A binder at this site has to solve two chemical problems at once: cover nonpolar side chains on a helical surface, and find partners for the acidic groups that lie among them. The target is a histone-like transcription factor from Candidatus Nanohaloarchaea, possibly one domain of it, and the binder is a 122-residue nanobody.

Target sequence: MEFSTSKMKEMIKDEGDKRVSEESAEELGQVIEMFAGDVAEEATAIAGDNDRKTVRAEDVREALR

Starting nanobody: QVQLQESGGGSVQPGGSLTLSCAASGYTDDKRSMGWFRQAPGKENEGVAAINYYTLYITYADSVKGRFTISRDNAKDTVYLRMNSLKPEDTAIYYCASGERATVRRERYDYWGQGTQVTVSS

This is the structural model for those sequences.
């Protein structure tokens, strides 16, 4: 699963009047996806450690503490 | 196929320091998370530290927080574990591992090194 490269281009374009390469948008997407995946993995484990089947916002916050 | 080789192990006195290295080689186009694990005699393998490819997510076992630092140099395909304030309970074989997630949960790792011995004793 990957973030949309067109949305990544928009995010970069919103910060300035520059052309945006496809490779730069793909790289930004990978940065975001990898970070989100690591946080989601830990948040899911925290919910499981507390005998829950639902991941809550507090689990995401704890994964980042 | 990724191959991992640890180095830098040895014997030190309590309070001493060591830095472990893990060199990755082999063919891959994946950006991998890396972890350090350890196994003391008669104990289960436990996670020590992990770092994602971009170094934006780092996690440590509670027992080593503040004493150990994981880092990586992607240009050299090498991950490091700087171990300070070493204690006898840190004595173990230390393993480098490669996986998709930066976690101390060993089940998430696909490739493992052969290990390097760290001994902390008077």
């Amino acid at each position: 699963m990957e973030f949309s490269t067109s949305k990544m281009k928009e995010m970069i374009k919103d910060e300035g009047d520059k052309r945006v390469s496809e490779e730069s948008a793909e790289e930004l997407g990978q940065v975001i996806e990898m970070f989100a995946g690591d946080v989601a993995e830990e948040a899911t484990a925290i919910a499981g450690d507390n005998d829950r089947k639902t991941v809550r916002a507090e689990d995401v916050r704890e994964a980042l503490r | 196929q990724v191959q991992l080789q640890e180095s830098g192990g040895g014997s030190v006195q309590p309070g001493g320091s060591l830095t472990l290295s893990c060199a990755a080689s082999g063919y891959t186009d994946d950006k991998r998370s890396m972890g350090w694990f350890r196994q003391a005699p008669g104990k289960e393998n436990e996670g020590v530290a992990a770092i994602n490819y971009y170094t934006l997510y780092i996690t440590y076992a509670d027992s080593v927080k503040g004493r150990f630092t994981i880092s990586r140099d992607n240009a050299k395909d090498t991950v490091y574990l700087r171990m300070n304030s070493l204690k006898p309970e840190d004595t173990a074989i230390y393993y480098c591992a490669s996986g998709e997630r930066a976690t101390v949960r060993r089940e998430r790792y696909d490739y493992w090194g052969q290990g390097t011995q760290v001994t902390v004793s008077s």

The structures and all effects on binding come from a predictive model, so they are plausible estimates and not measurements. Numbering runs sequentially along each chain, with no antibody scheme.

At the start, the binder's CDR1 reaches target Glu27 and Gln30, CDR2 lies across the area around target Met34 and Phe35, and CDR3 faces the acidic stretch from target Asp38 onward. Each trial mutates the running best, initially the starting nanobody, and is judged against it.

## Trial 1: positions 52 and 54

Together, p.Asn52Ser and p.Tyr54His make a far poorer predicted binder. In CDR2, Asn52 rests against target Met34 and hydrogen-bonds to Asp38, while Tyr54 covers target Glu27, Gln30, Val31 and Met34 and hydrogen-bonds to the first two. The smaller replacements may fall short of these partners, but the variant has no reliable placement and the two effects cannot be separated.

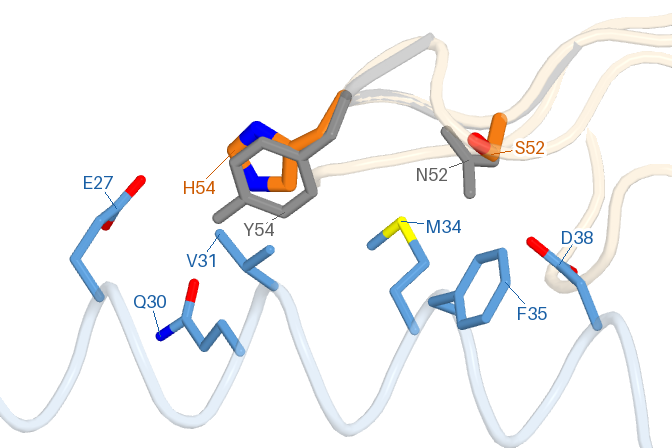
p.Asn52Ser and p.Tyr54His overlaid on the earlier pose, with old side chains gray, new ones orange, and target residues, including Glu27, Met34 and Asp38, blue. The close-ups each come from a single predicted structure, whose polar contacts are dashed; the text counts only contacts that most of the models share.

## Trial 2: position 101

Predicted affinity falls sharply with p.Arg101Val. This CDR3 arginine lies along target Gly37, Asp38 and Glu41 and hydrogen-bonds to the Gly37 backbone. Valine's contacts are uncertain, but a short, uncharged side chain probably lacks the reach and polarity that suit this acidic stretch.

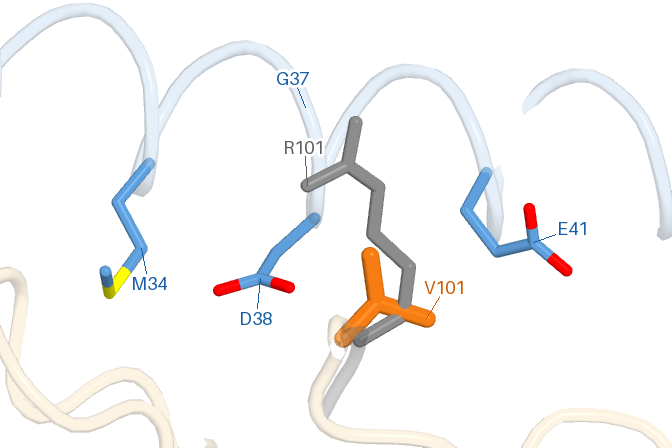
p.Arg101Val overlaid on the earlier pose, near target Gly37, Asp38 and Glu41.

## Trial 3: positions 52 and 57

The pair p.Asn52Leu and p.Tyr57Trp is predicted to be severely damaging. In CDR2, Tyr57 sits against target Phe35, Asp38 and Val39 and hydrogen-bonds to the Ala63 backbone. Tryptophan may be too bulky there, and leucine cannot reproduce the hydrogen bond from binder Asn52 to target Asp38. Either could matter, and the model offers no trustworthy arrangement to decide between them.

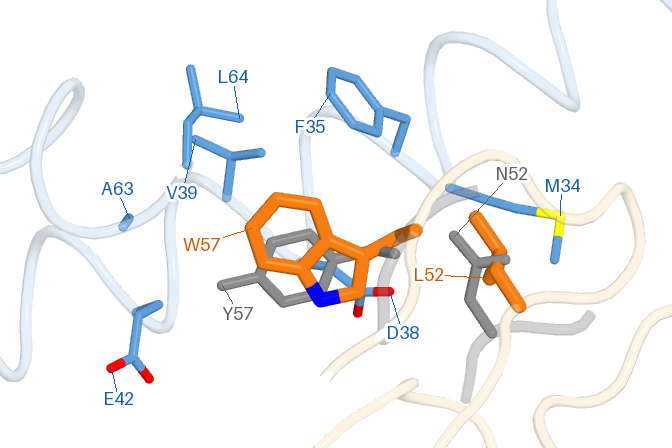
p.Asn52Leu and p.Tyr57Trp with target Met34, Phe35, Asp38, Val39 and Ala63.

## Trial 4: position 57

With p.Tyr57His, the design is less likely to bind, by the model. Histidine still touches target Asp38 and gains a hydrogen bond to Glu42, but lets go of Phe35, Val39 and Ala63. Binder Leu56 picks up target Phe35, while binder Asn52 loses target Met34 and binder Arg105 loses its salt bridge to target Glu42. The smaller, more polar ring seems a poor cover for this nonpolar patch.

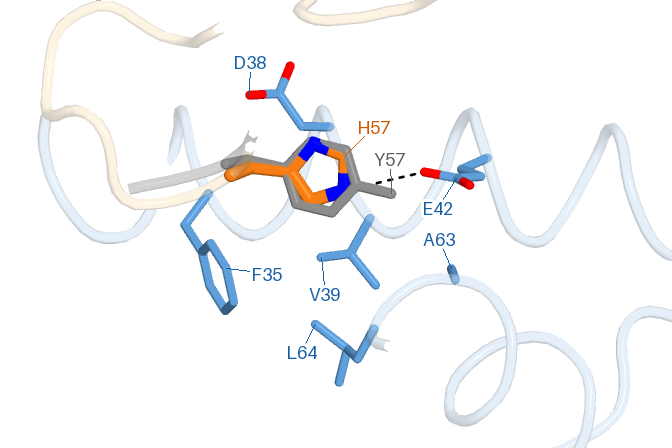
p.Tyr57His among target Phe35, Asp38, Val39 and Glu42.

## Trial 5: position 57

Predicted affinity falls with p.Tyr57Gln. The variant cannot be placed with confidence, so glutamine's contacts are unknown. Taken with histidine, the result suggests that hydrogen-bonding ability does not replace a broad nonpolar face against target Phe35 and Val39.

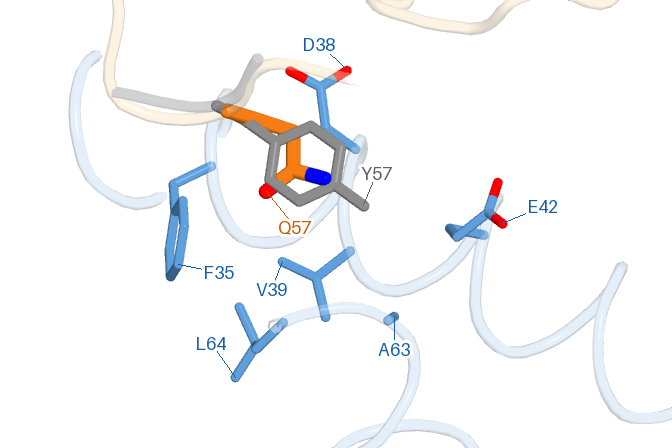
p.Tyr57Gln beside target Phe35, Asp38, Val39 and Ala63.

## Trial 6: position 54

The mutation p.Tyr54Arg gives a much poorer predicted binder. Arginine could in principle pair with target Glu27, but no dependable pose emerges. Tyrosine offers both a ring for target Val31 and Met34 and hydrogen bonds for Glu27 and Gln30, a combination that a flexible, charged chain probably cannot match.

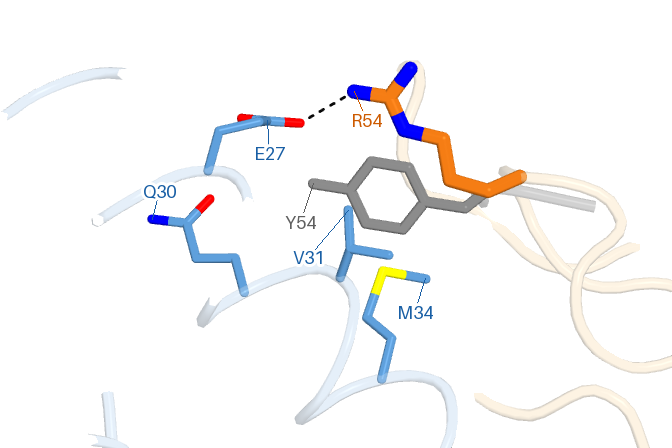
p.Tyr54Arg with target Glu27, Gln30, Val31 and Met34.

## Trial 7: positions 54 and 56

Combining p.Tyr54Trp with p.Leu56Phe makes predicted affinity fall steeply. In CDR2, Leu56 only grazes target Val31 and Phe35, next to the surface covered by binder Tyr54. Two larger rings might crowd this area, and tryptophan lacks tyrosine's hydroxyl. The modelled complex is too uncertain to confirm either explanation.

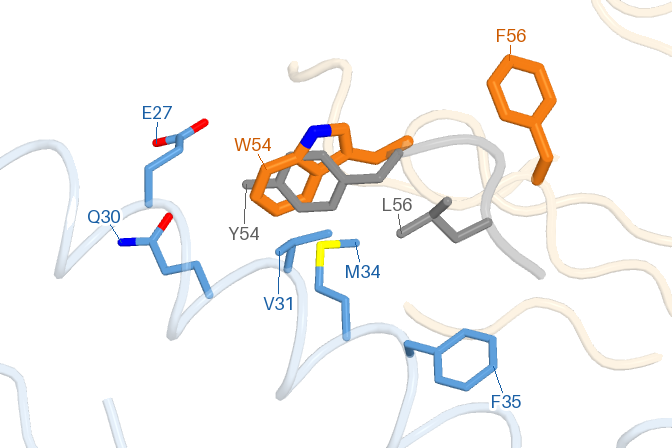
p.Tyr54Trp and p.Leu56Phe near target Glu27, Val31, Met34 and Phe35.

## Trial 8: position 33

In CDR1, p.Ser33Asp is predicted to be damaging. Serine makes only glancing contact with target Asp38, and aspartate puts a second negative charge beside it, so repulsion is the likely cause. Elsewhere, binder Lys31 and Tyr57 gain packing against target Met34 and Ala63, respectively, but binder Asn52 leaves target Met34 and binder Tyr54 loses its hydrogen bond to target Gln30.

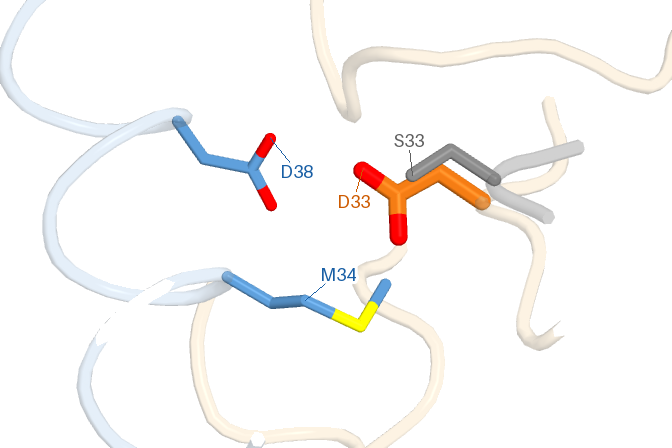
p.Ser33Asp beside target Met34 and Asp38.

## Trial 9: positions 54 and 102

A design carrying p.Tyr54Met and p.Ala102Lys is far less likely to bind, by the model. Methionine gives up tyrosine's ring and the hydroxyl suited to target Glu27 and Gln30. Binder Ala102 hydrogen-bonds to target Asp38 through its backbone, a close approach that a long lysine might disturb. The new contacts are unresolved, and neither mutation can be blamed alone.

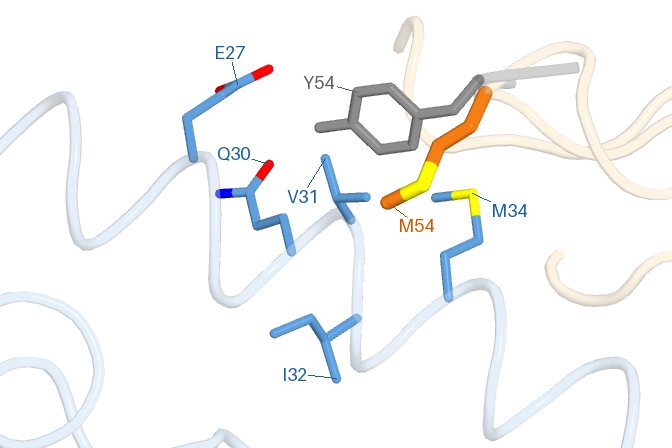
p.Tyr54Met overlaid on the earlier pose, with target Glu27, Gln30, Val31 and Met34.

## Trial 10: positions 54 and 56

The mutations p.Tyr54Asp and p.Leu56Ile yield a far poorer predicted binder, with no well-defined pose. Aspartate removes the ring that covers target Val31 and Met34 and could repel target Glu27. Isoleucine looks the milder change, at a position with little contact, although its share is not isolated.

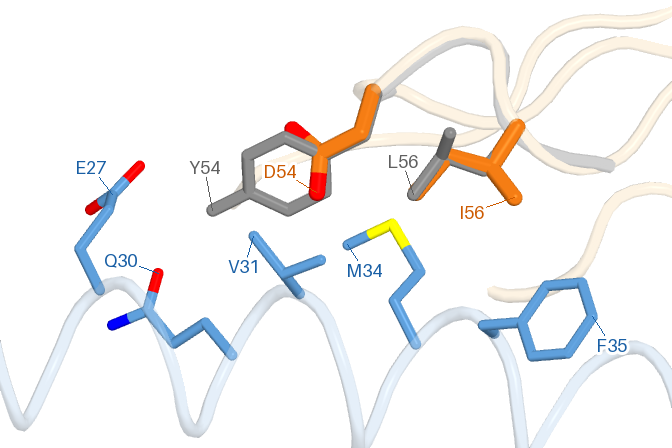
p.Tyr54Asp and p.Leu56Ile overlaid on the earlier pose, near target Glu27, Val31, Met34 and Phe35.

## Trial 11: position 31

Predicted affinity falls with p.Lys31Val. The CDR1 lysine forms a salt bridge with target Glu27 and a hydrogen bond to Gln30, whereas valine finds no lasting partner. Binder Asn52 and Tyr53 also lose target Met34, and binder Tyr54 loses its hydrogen bond to target Glu27. New contacts from binder Thr55, Tyr57 and Arg101 to target Phe35, Ala63 and Glu41, respectively, apparently do not compensate. The lysine may anchor this end of the interface.

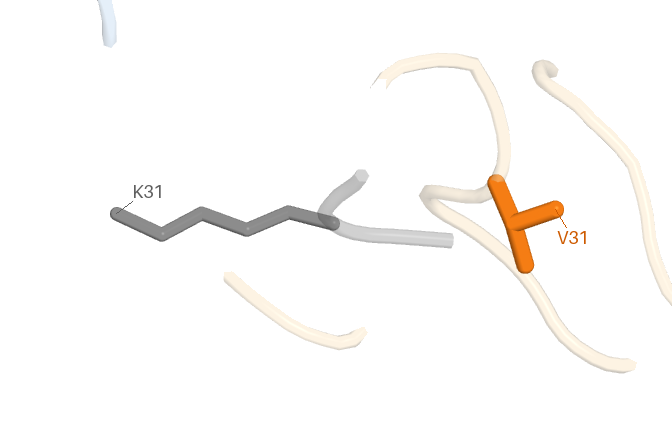
p.Lys31Val with the old binder overlaid on the new pose and no target residue near enough to draw.

## Trial 12: position 57

The mutation p.Tyr57Phe is predicted to be tolerated, with essentially no change in outcome. Phenylalanine keeps target Asp38 and Val39 and adds Glu42, while losing Phe35 and the hydrogen bond to Ala63. The ring therefore seems to matter more than the hydroxyl. The mutation is not kept in this trial.

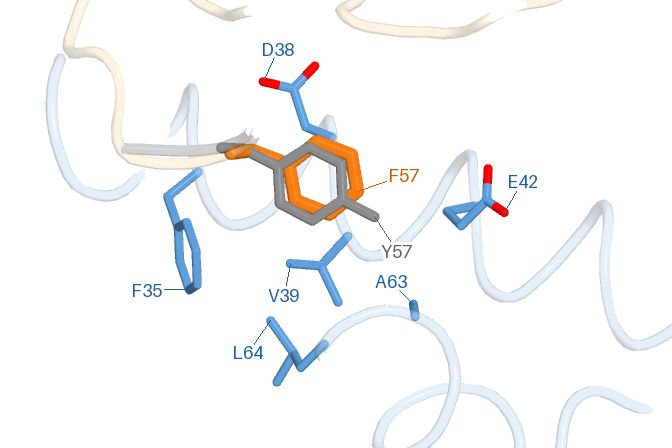
p.Tyr57Phe among target Phe35, Asp38, Val39, Glu42 and Ala63.

## Trial 13: position 108

Predicted affinity holds about steady with p.Arg108Gly. The CDR3 arginine rests against target Glu41 and forms a salt bridge with it, while glycine makes no persistent contact. This bridge appears dispensable, perhaps because binder Arg101 and Arg105 still supply positive charge nearby. The starting nanobody remains the running best.

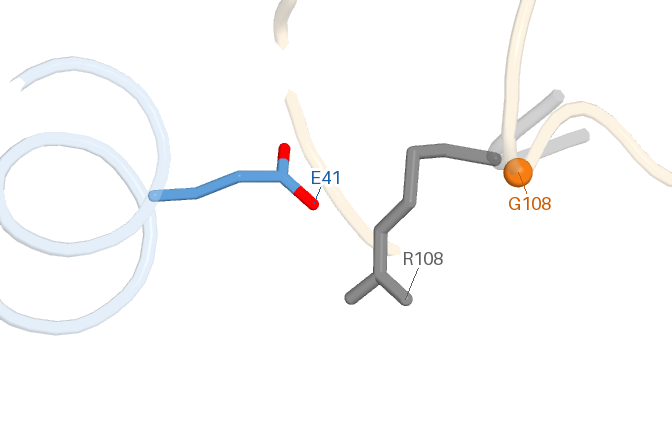
p.Arg108Gly beside target Glu41.

## Trial 14: position 56

With p.Leu56Asn, the design is a better predicted binder. Where leucine only brushes target Val31 and Phe35, asparagine hydrogen-bonds to the Val31 backbone and settles against Phe35. Its small amide seems to turn a marginal contact into a specific one. The gain comes despite lost hydrogen bonds from binder Tyr54 to target Gln30 and from binder Arg101 to target Gly37. This variant becomes the running best.

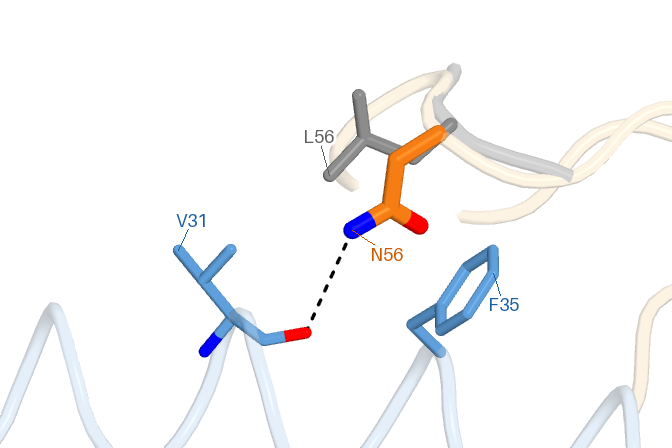
p.Leu56Asn with target Val31 and Phe35.

## Trial 15: positions 55 and 57

Adding p.Thr55Ser and p.Tyr57Phe makes predicted affinity rise sharply. Binder residue 55 has no stable target contact before or after. Phe57 gives up the hydrogen bond to target Ala63, keeps Phe35, Asp38 and Val39, and extends to Glu42 and Leu64. Binder Tyr54 regains its hydrogen bond to target Gln30, and binder Arg101 gains a salt bridge to target Glu41.

Because p.Tyr57Phe alone is neutral in the starting nanobody, it cannot simply take the credit. Ser55, Asn56 or both may help the loop seat the ring. Both mutations join p.Leu56Asn in the running best.

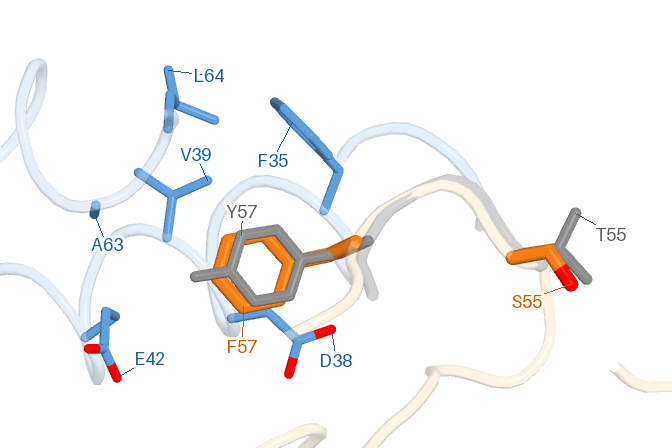
p.Thr55Ser and p.Tyr57Phe with target Phe35, Asp38, Val39, Glu42 and Leu64.

## Trial 16: positions 105 and 108

In CDR3, p.Arg105Ile with p.Arg108Lys is predicted to be damaging. Both arginines form salt bridges with target Glu41 in the running best. Lys108 preserves its bridge, though not the packing, while Ile105 has no sustained contact. Since position 108 accepts glycine in the starting nanobody, the lost charge at 105 is the likelier cause, though it is not tested alone. Neither mutation is kept.

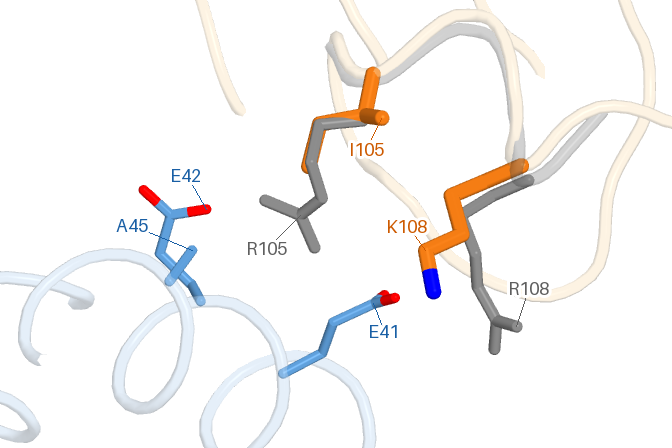
p.Arg105Ile and p.Arg108Lys near target Glu41, Glu42 and Ala45.

## Trial 17: positions 101 and 102

The pair p.Arg101Phe and p.Ala102Gly leaves the design much less likely to bind, by the model. Phenylalanine cannot replace the salt bridge to target Glu41, and glycine may loosen the binder backbone that hydrogen-bonds to target Asp38. With no credible pose, both explanations are inferences. The running best is unchanged.

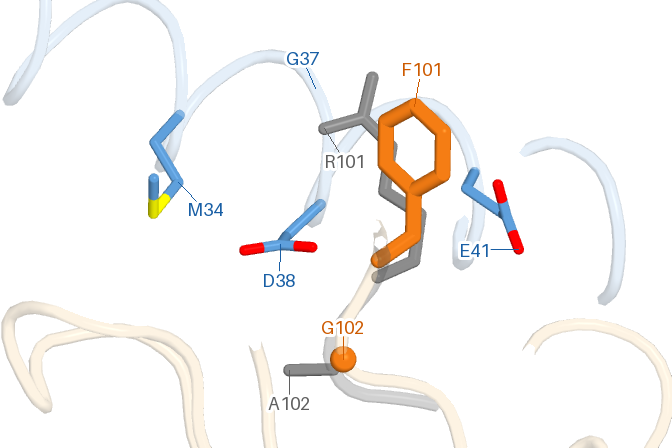
p.Arg101Phe and p.Ala102Gly overlaid on the earlier pose, near target Gly37, Asp38 and Glu41.

## The design and the site

The best design overall comes from trial 15 and carries p.Thr55Ser, p.Leu56Asn and p.Tyr57Phe. It is a far better predicted binder than the starting nanobody, with a confidently modelled interface.

Final sequence: QVQLQESGGGSVQPGGSLTLSCAASGYTDDKRSMGWFRQAPGKENEGVAAINYYSNFITYADSVKGRFTISRDNAKDTVYLRMNSLKPEDTAIYYCASGERATVRRERYDYWGQGTQVTVSS

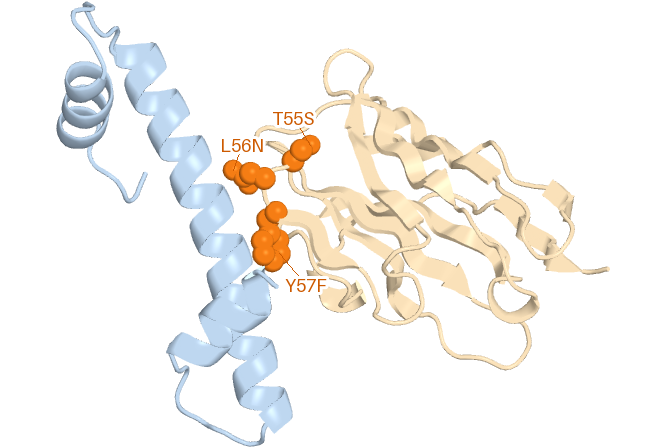
The whole final complex, with the target pale blue, the binder pale orange and the side chains that differ from the start as orange spheres.

The predictions favor a CDR2 that covers the target's nonpolar patch with two aromatic rings. At binder position 54 they favor tyrosine, which combines packing against target Val31 and Met34 with hydrogen bonds to Glu27 and Gln30. Every variant lacking it fares far worse, although only arginine is tested alone. At binder position 57 they favor a six-membered ring over histidine or glutamine, with the best result from phenylalanine alongside Ser55 and Asn56. Small amides supply nearby hydrogen bonds, from binder Asn56 to the target Val31 backbone and from binder Asn52 to target Asp38.

On either side, the predictions favor long, positive side chains: binder Lys31 for target Glu27, and binder Arg101 and probably Arg105 for the area around target Glu41. Binder position 108 appears more permissive, while Ala102, never changed alone, is prudent to keep for its backbone hydrogen bond. Binder framework Lys65 sits near target Arg65, a possible repulsion that remains untested. By the model, the things to avoid are negative charge beside target Asp38, nonpolar replacements for the anchoring lysine and arginines, and, less certainly, bulkier rings in CDR2.